# Side-chain requirements of a minibinder against a DUF302 domain-containing protein

The surface that the binder covers on its target, a DUF302 domain-containing protein from a Saprospiraceae bacterium, is built largely of loops, flanked by short stretches of helix and strand. It offers exposed backbone, nonpolar patches and several arginines. The binder is a 94-residue miniprotein that meets it with a helix, strands and connecting loops.

Target sequence: MKQQQQIIAVPHPQEWANFSQGENRKQLLVVSGDELPATEEQIDFLQKILSAVQHDLQQDALFLNTTRAQRLSFTQICRATPVQNTLVFGLQPAELGLHWRLPPYRVFRRQERAFLFADPLRELQQNQELKRQLWEALQAMFKPESK

Starting binder sequence: MKLEYEVSKDSINVQIILDNEEDYKKVKKKIEKDIDYLSYQPGIFDIWPEKIKLSNGKVIILIRFDGIETKEDMEIIKKVLEELKDFLKELDKN

A model of the two together, with the target as the first chain:
């Protein structure tokens, strides 16, 4: 008896627009990925972090509140809206289609774009050392270029 | 072993059909090395590899390259894929 061939879904990046919020006035992409979407408390925490570097999450950024189960494409997002800086909580570069081996909390610059990868917001809320590392990295990311 | 790819304006879709898991073991390292080489090219483009094991024992590897902005990046990817295709043909001879 022949085995029935199993139908296999072709993997595609998820459409990102339905997960997005914000006006993106400063060309900042912010992605939060964990096992569950970020809670209101975690988003409030994120807003406080961004305020400390003169960014308003709603006005200045494009915020994607997603999970590790969602396959999101960095380049698909960039085709739709300009992105100069990318801040990612809880996902590795490969989970955005970028197969880079980057240390967390260190600004990586490529083609005049900057990237910063950090732990999930859930973990940052509970860890002062991670908050300190994030703060130093954010200062580096948004530091005015010397002359 | 069979590799085919389709080129679009800013993407390349790759399908590699392998007869079984043993064939996958023979090619896994080469595919991983090729993806790593491509990820460190100067251009930024997405790479989405996926391994699918079918109920009949065949293994399908899907690789999507997306967001390819330059002809130079497109040609580098094509060159790697043609070399990988040749690699698979040589393994089939043995």
């Amino acid at each position: 008896m022949k085995q029935q061939q199993q139908i296999i879904a072709v993997p595609h990046p998820q459409e990102w627009a339905n997960f997005s919020q914000g006006e993106n006035r400063k060309q900042l992409l912010v992605v939060s990925g964990d096992e569950l979407p970020a809670t209101e408390e975690q988003i409030d925490f994120l807003q406080k972090i961004l305020s400390a570097v003169q960014h308003d999450l709603q006005q200045d950024a494009l915020f994607l509140n997603t999970t590790r189960a969602q396959r999101l494409s960095f380049t698909q997002i960039c085709r739709a809206t300009p992105v100069q800086n990318t801040l990612v909580f809880g996902l590795q570069p490969a989970e955005l289609g970028l197969h880079w081996r980057l240390p967390p909390y260190r600004v990586f610059r490529r083609q005049e774009r900057a990237f910063l990868f950090a732990d999930p917001l859930r973990e940052l809320q509970q860890n002062q050392e991670l908050k300190r590392q994030l703060w130093e990295a954010l200062q580096a990311m948004f530091k005015p270029e010397s002359k | 072993m069979k590799l085919e790819y389709e080129v679009s304006k800013d993407s390349i879709n790759v399908q590699i059909i392998l007869d079984n898991e043993e064939d996958y073991k023979k090619v896994k390292k080469k595919i991983e090395k090729d993806i790593d080489y491509l990820s460190y090219q100067p251009g930024i483009f997405d790479i989405w590899p996926e391994k699918i094991k079918l109920s009949n024992g065949k293994v399908i590897i899907l690789i999507r390259f997306d967001g390819i902005e330059t002809k130079e990046d497109m040609e580098i990817i094509k060159k790697v894929l043609e070399e990988l295709k040749d690699f698979l043909k040589e393994l089939d001879k043995n």

All structures and outcomes here are computed predictions, and none has been measured experimentally. Each variant is compared with the template, the best design so far. Residues belong to the binder unless assigned to the target.

## 1. Asp46→Glu

Asp46→Glu, in the third strand, is predicted to stabilize the complex. Both acids hydrogen-bond to target Ser73 and Thr75, but glutamate also bonds to the backbone of target Phe74 and Thr75, probably because its extra methylene extends its reach. This variant becomes the template.

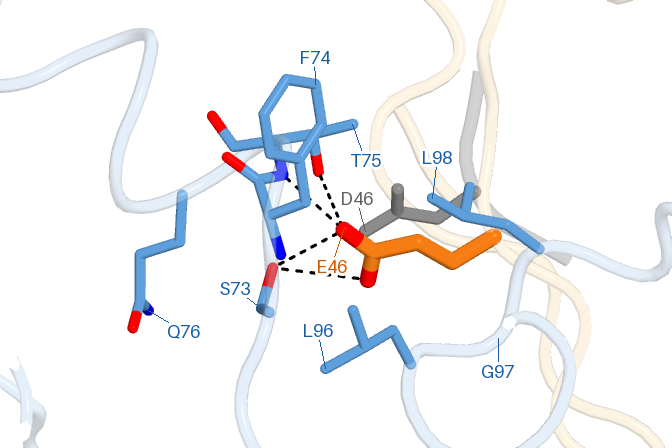
Asp46→Glu beside target Ser73, Phe74 and Thr75, with the old side chain gray, the new one orange and target residues blue. In every panel, a dashed line is a polar contact in that particular model; the description keeps to bonds found in a majority of the models.

## 2. Tyr40→Asp and Trp48→Asn

With Tyr40→Asp and Trp48→Asn, predicted binding is far weaker, and no reliable binding geometry emerges. In the template, Tyr40 in the first helix rests against target Trp100, while Trp48 in the third strand covers target Arg71, Glu95, Leu96 and Gly97. Small polar replacements plausibly forfeit this packing, though their effects cannot be separated.

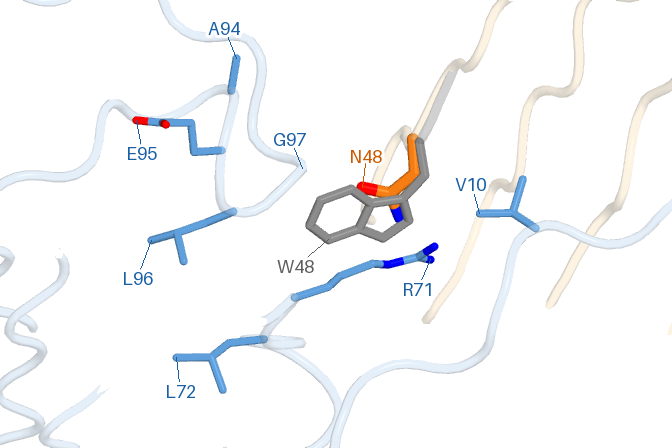
Trp48→Asn, laid onto the template's pose, near target Arg71, Glu95 and Leu96.

## 3. Val14→Leu and Tyr40→Ser

The variant carrying Val14→Leu and Tyr40→Ser is superior by the score, and both changes are retained. Position 14, in the second strand, makes no persistent target contact either way. Ser40 gives up tyrosine's packing on target Trp100 and its bond to the backbone of target Arg101. The contacts do not explain the gain, but the ring appears dispensable.

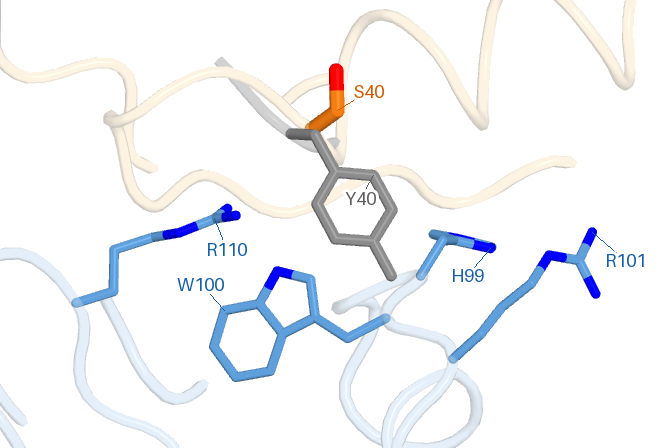
Tyr40→Ser beside target Trp100, Arg101 and Arg110.

## 4. Gly43→Ile, Glu46→Asp and Trp48→Gly

Together, Gly43→Ile, Glu46→Asp and Trp48→Gly are predicted to destabilize the complex severely, leaving the binder's placement uncertain. They add bulk to a loop that grazes target Arg110 and Gln111, shorten the acid and remove the indole. Any of these could contribute.

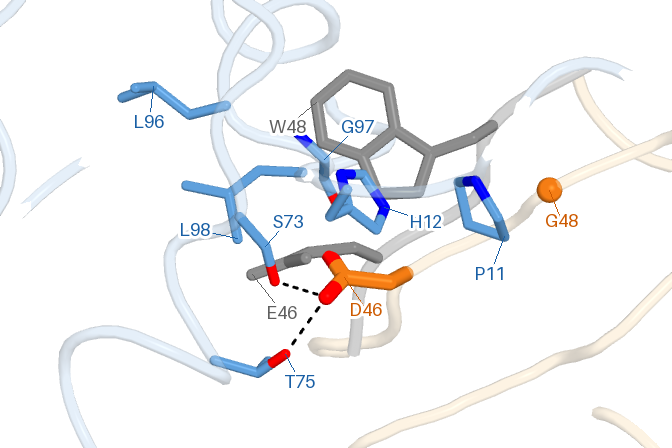
Glu46→Asp and Trp48→Gly with target Ser73, Thr75, Leu96 and Gly97.

## 5. Gln15→Arg, Ile44→Val and Trp48→Leu

Combining Gln15→Arg, Ile44→Val and Trp48→Leu is predicted to impair binding greatly, and yields no dependable complex. The template's Gln15 hydrogen-bonds to the backbone of target Gln6 and Ile8, while loop residue Ile44 nestles among target Phe74, Trp100, Arg110, Gln111 and Phe115. Valine and leucine remain nonpolar but may be too small for their sites.

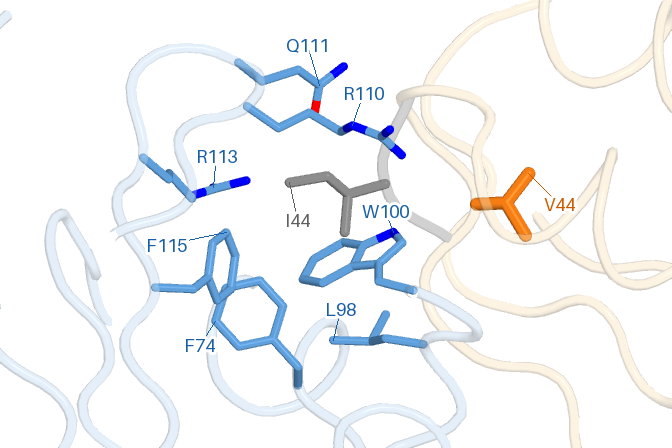
Ile44→Val, laid onto the template's pose, among target Phe74, Trp100 and Phe115.

## 6. Lys2→Glu, Tyr5→Val and Asp66→Ala

After Lys2→Glu, Tyr5→Val and Asp66→Ala, predicted binding is stronger, and all three enter the template. These strand positions touch the target lightly at most. Elsewhere, Ser39 gains a hydrogen bond to the backbone of target His99, and the Gly43 backbone gains one to target Arg110, so the benefit may be indirect.

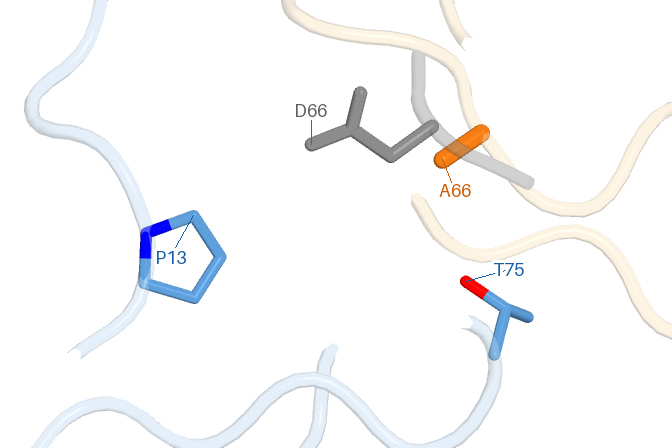
Asp66→Ala near target Pro13 and Thr75.

## 7. Ile44→Ala, Leu62→His and Arg64→Met

Ile44→Ala, Leu62→His and Arg64→Met give a variant far inferior by the score, with no trustworthy pose. Alanine would leave much of the aromatic site around Ile44 unfilled. The other changes may disturb the fourth strand, where Leu62 lies against target Ile8 and Arg64 against target Val10.

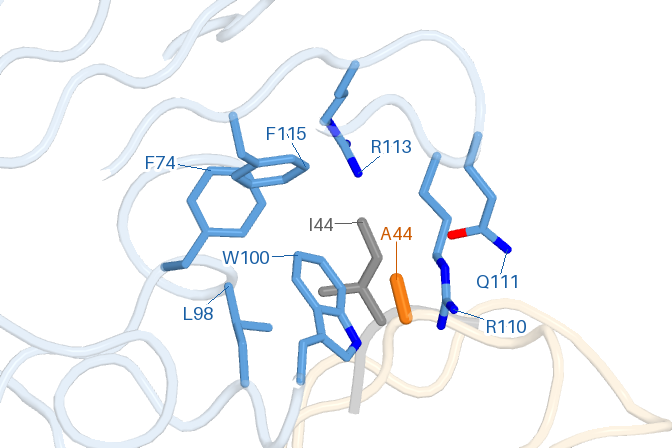
Ile44→Ala with target Phe74, Trp100 and Phe115.

## 8. Glu46→Asp, Leu62→Ile and Glu69→Gln

The set Glu46→Asp, Leu62→Ile and Glu69→Gln is predicted to impair binding. Ile62 adds contact with target Val10, and Gln69 loses only a glancing touch on target Arg113. Asp46 no longer bonds to the backbone of target Phe74 and Thr75, the likeliest cause, although this variant does not isolate it.

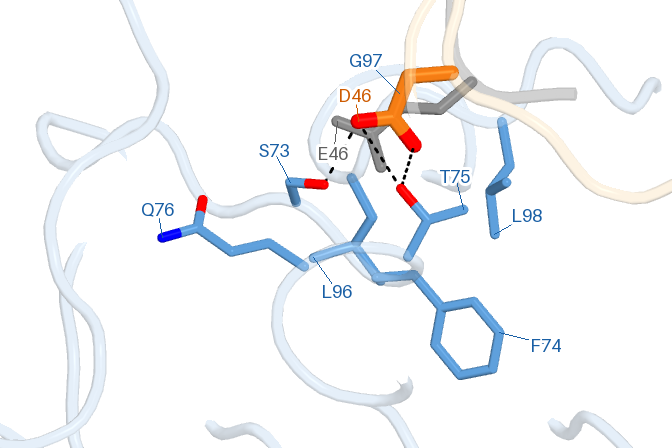
Glu46→Asp beside target Ser73, Phe74 and Thr75.

## 9. Ser39→Lys and Arg64→Met

With Ser39→Lys and Arg64→Met, predicted binding is much weaker, and the binder cannot be placed with confidence. Ser39, in the first helix, hydrogen-bonds to the backbone of target His99, where a long lysine may not fit. Replacing the arginine against target Val10 could also matter.

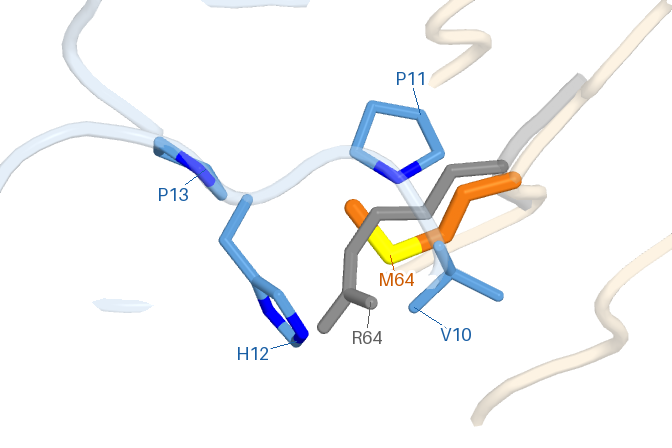
Arg64→Met near target Val10, Pro11, His12 and Pro13.

## 10. Glu69→Asp

Glu69→Asp leaves predicted binding essentially unchanged and is not adopted. This loop residue trades a marginal contact with target Arg113 for a salt bridge to target Arg79. Such a pair may gain little over the same charges solvated by water.

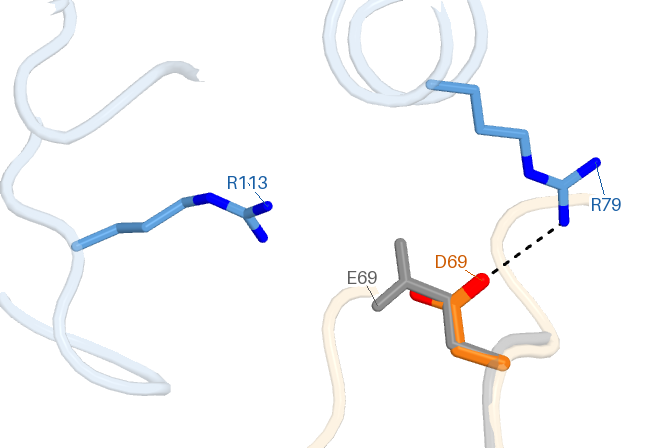
Glu69→Asp with target Arg79 and Arg113.

## 11. Glu4→His, Trp48→Phe and Ile52→Val

Glu4→His, Trp48→Phe and Ile52→Val are jointly predicted to destabilize the complex. Phenylalanine still covers target Leu96 and Gly97 but misses target Arg71 and Glu95, suggesting that ring size matters. Positions 4 and 52 also lose their respective contacts with target Ile7 and Ile8, so the cost may be shared.

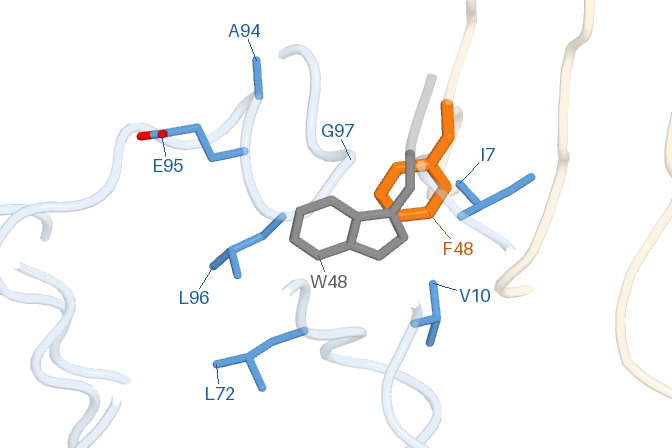
Trp48→Phe near target Glu95, Leu96 and Gly97.

## 12. Glu6→Tyr

Glu6→Tyr, in the first strand, is about level with the template by the score and is set aside. Packing against target Ile7 gives way to a faint contact with target Ile8, so the ring appears to find little surface to bury.

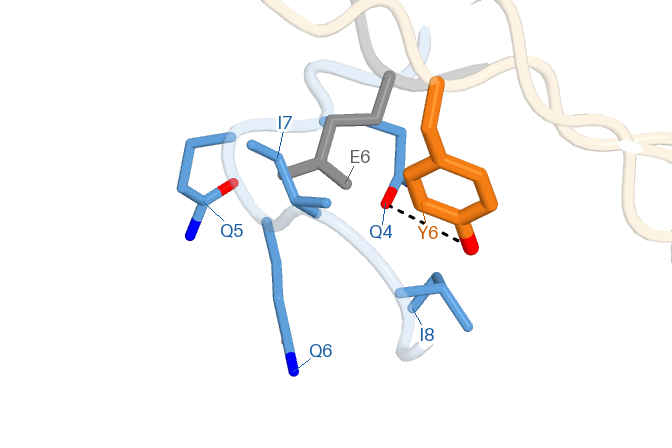
Glu6→Tyr beside target Gln6, Ile7 and Ile8.

## 13. Trp48→Glu and Leu62→Tyr

Pairing Trp48→Glu with Leu62→Tyr is predicted to impair binding sharply. Tyr62 keeps the contact with target Ile8, whereas Glu48 merely brushes target Gly97 and forms no salt bridge with target Arg71. Losing the indole's broad face is the more plausible cause.

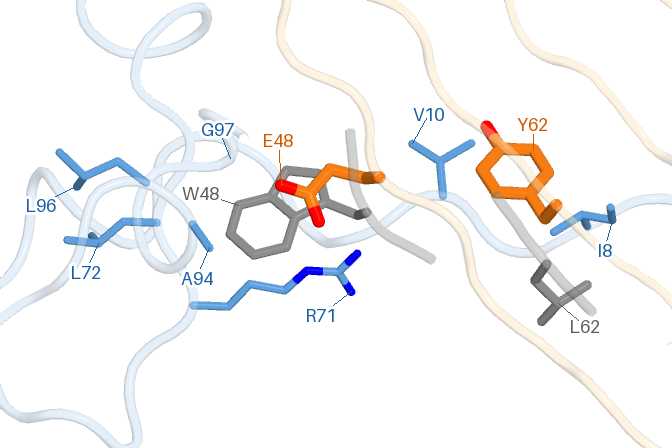
Trp48→Glu and Leu62→Tyr with target Ile8, Arg71, Leu96 and Gly97.

## 14. Glu46→Asp

Made alone, Glu46→Asp is inferior by the score. Aspartate keeps its hydrogen bonds to target Ser73 and Thr75 but loses those to the backbone of target Phe74 and Thr75. Because the charge is the same, this points to side-chain length and supports the reading of variant 8.

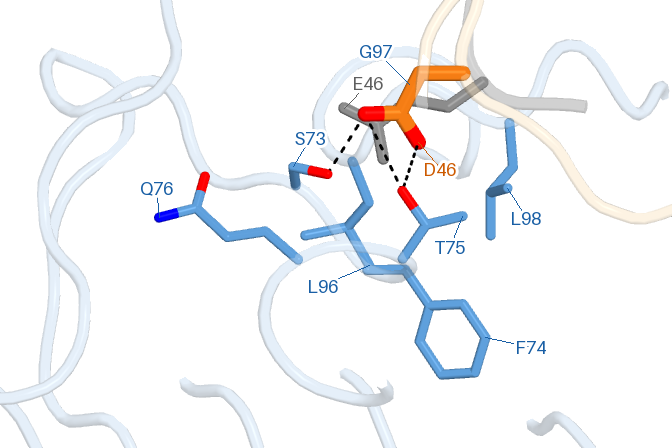
Glu46→Asp near target Ser73, Phe74, Thr75 and Gly97.

## 15. Glu50→Leu

Glu50→Leu has no appreciable effect on predicted binding, and the template stands. This third-strand position exchanges a salt bridge with target Arg71 and contact with target Val10 for packing on target Pro11. The bridge seems either dispensable or offset by nonpolar contact.

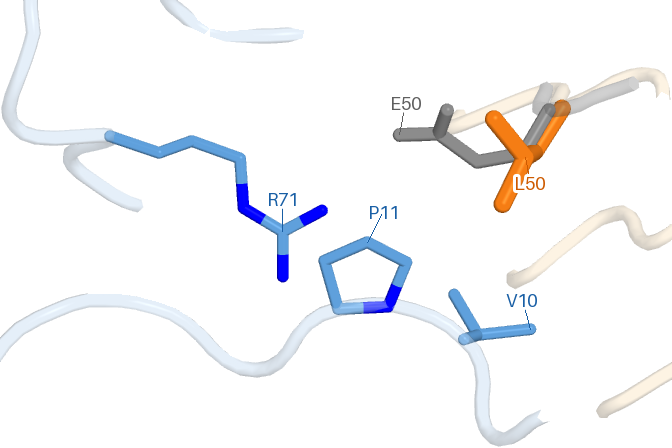
Glu50→Leu with target Val10, Pro11 and Arg71.

## 16. Asp10→Glu, Ile60→Val and Leu62→Met

With Asp10→Glu, Ile60→Val and Leu62→Met, predicted binding stays about the same, and none is kept. Glu10 forms a salt bridge from its loop to target Arg79, Val60 settles against target Ile8, and Met62 extends along target Ile8, Ala9 and Val10. The added contacts bring no evident benefit.

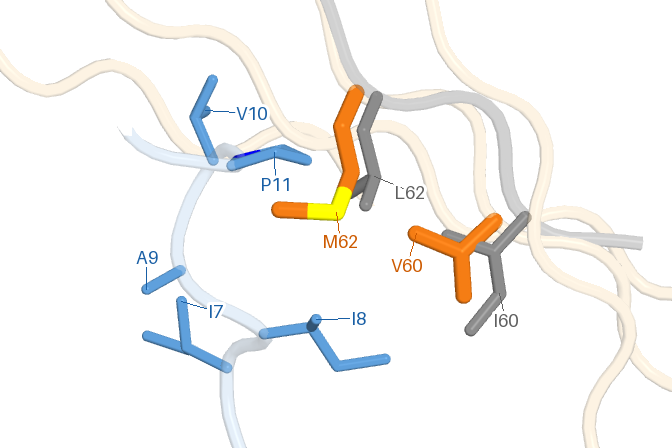
Leu62→Met and Ile60→Val beside target Ile8, Ala9 and Val10.

## 17. Ile44→Val and Trp48→Leu

Ile44→Val with Trp48→Leu is predicted to destabilize the complex greatly, again without a credible pose. The Gln15 change of variant 5 is therefore not needed for such a loss. Reduced packing around target Phe74 and Leu96 is a likely explanation, but the two changes cannot be apportioned.

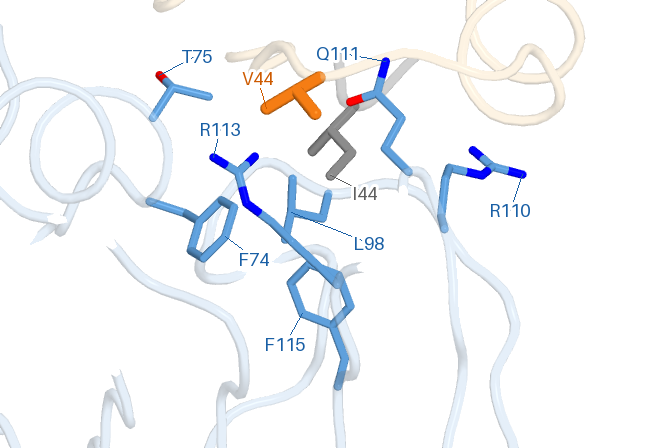
Ile44→Val, laid onto the template's pose, near target Phe74, Arg110 and Phe115.

## 18. Ser39→Glu and Arg64→Glu

Ser39→Glu and Arg64→Glu make predicted binding far weaker. Glu39 bonds to the backbone of target Trp100 and Arg101 instead of target His99. Glu64 leaves target Val10 and pairs with target Arg71, while Glu50 loses its contacts with both. Competition between the acids or the cost of burying a charge could be responsible.

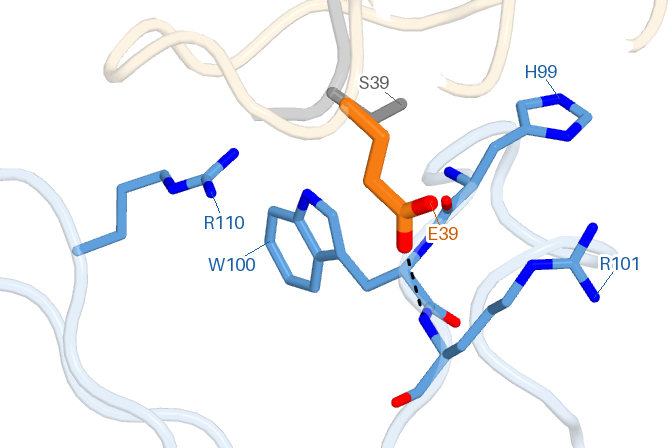
Ser39→Glu with target His99, Trp100, Arg101 and Arg110.

## The resulting design

The best design is variant 6, far superior to the start by the score and with a confidently predicted interface. It carries Lys2→Glu, Tyr5→Val, Val14→Leu, Tyr40→Ser, Asp46→Glu and Asp66→Ala.

Final binder sequence: MELEVEVSKDSINLQIILDNEEDYKKVKKKIEKDIDYLSSQPGIFEIWPEKIKLSNGKVIILIRFAGIETKEDMEIIKKVLEELKDFLKELDKN

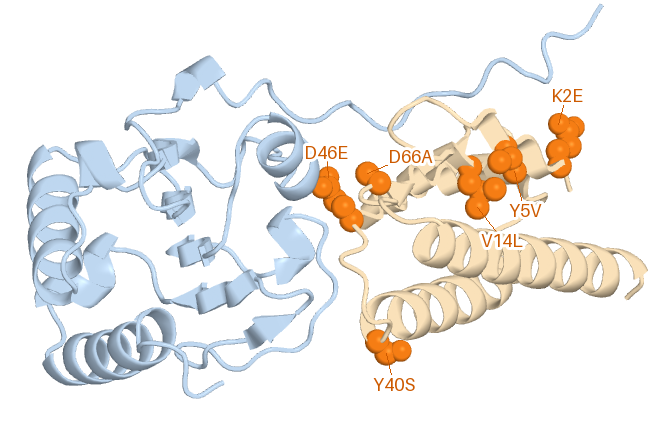
The final complex, with the target pale blue, the binder pale orange and side chains that differ from the start as orange spheres.

The predictions favor an interface centred on the third strand and the loop before it. The clearest preference is for glutamate at 46, long enough to reach the backbone of target Phe74 and Thr75. Beside it, Ile47 pairs backbone to backbone with target Gly97, Ile44 supplies nonpolar bulk among the target's aromatic rings, and Trp48 spreads a large ring across target Arg71 and Glu95 to Gly97. A small hydrogen-bonding serine at 39 and an arginine at 64 flank this core.

The predictions argue against shrinking 44 or 48, placing long charged residues at 39, and replacing Arg64, although these changes appear only in combinations. Positions 6, 50 and 69 tolerate the replacements tried, and extra salt bridges to target Arg79 offer no clear gain in predicted binding.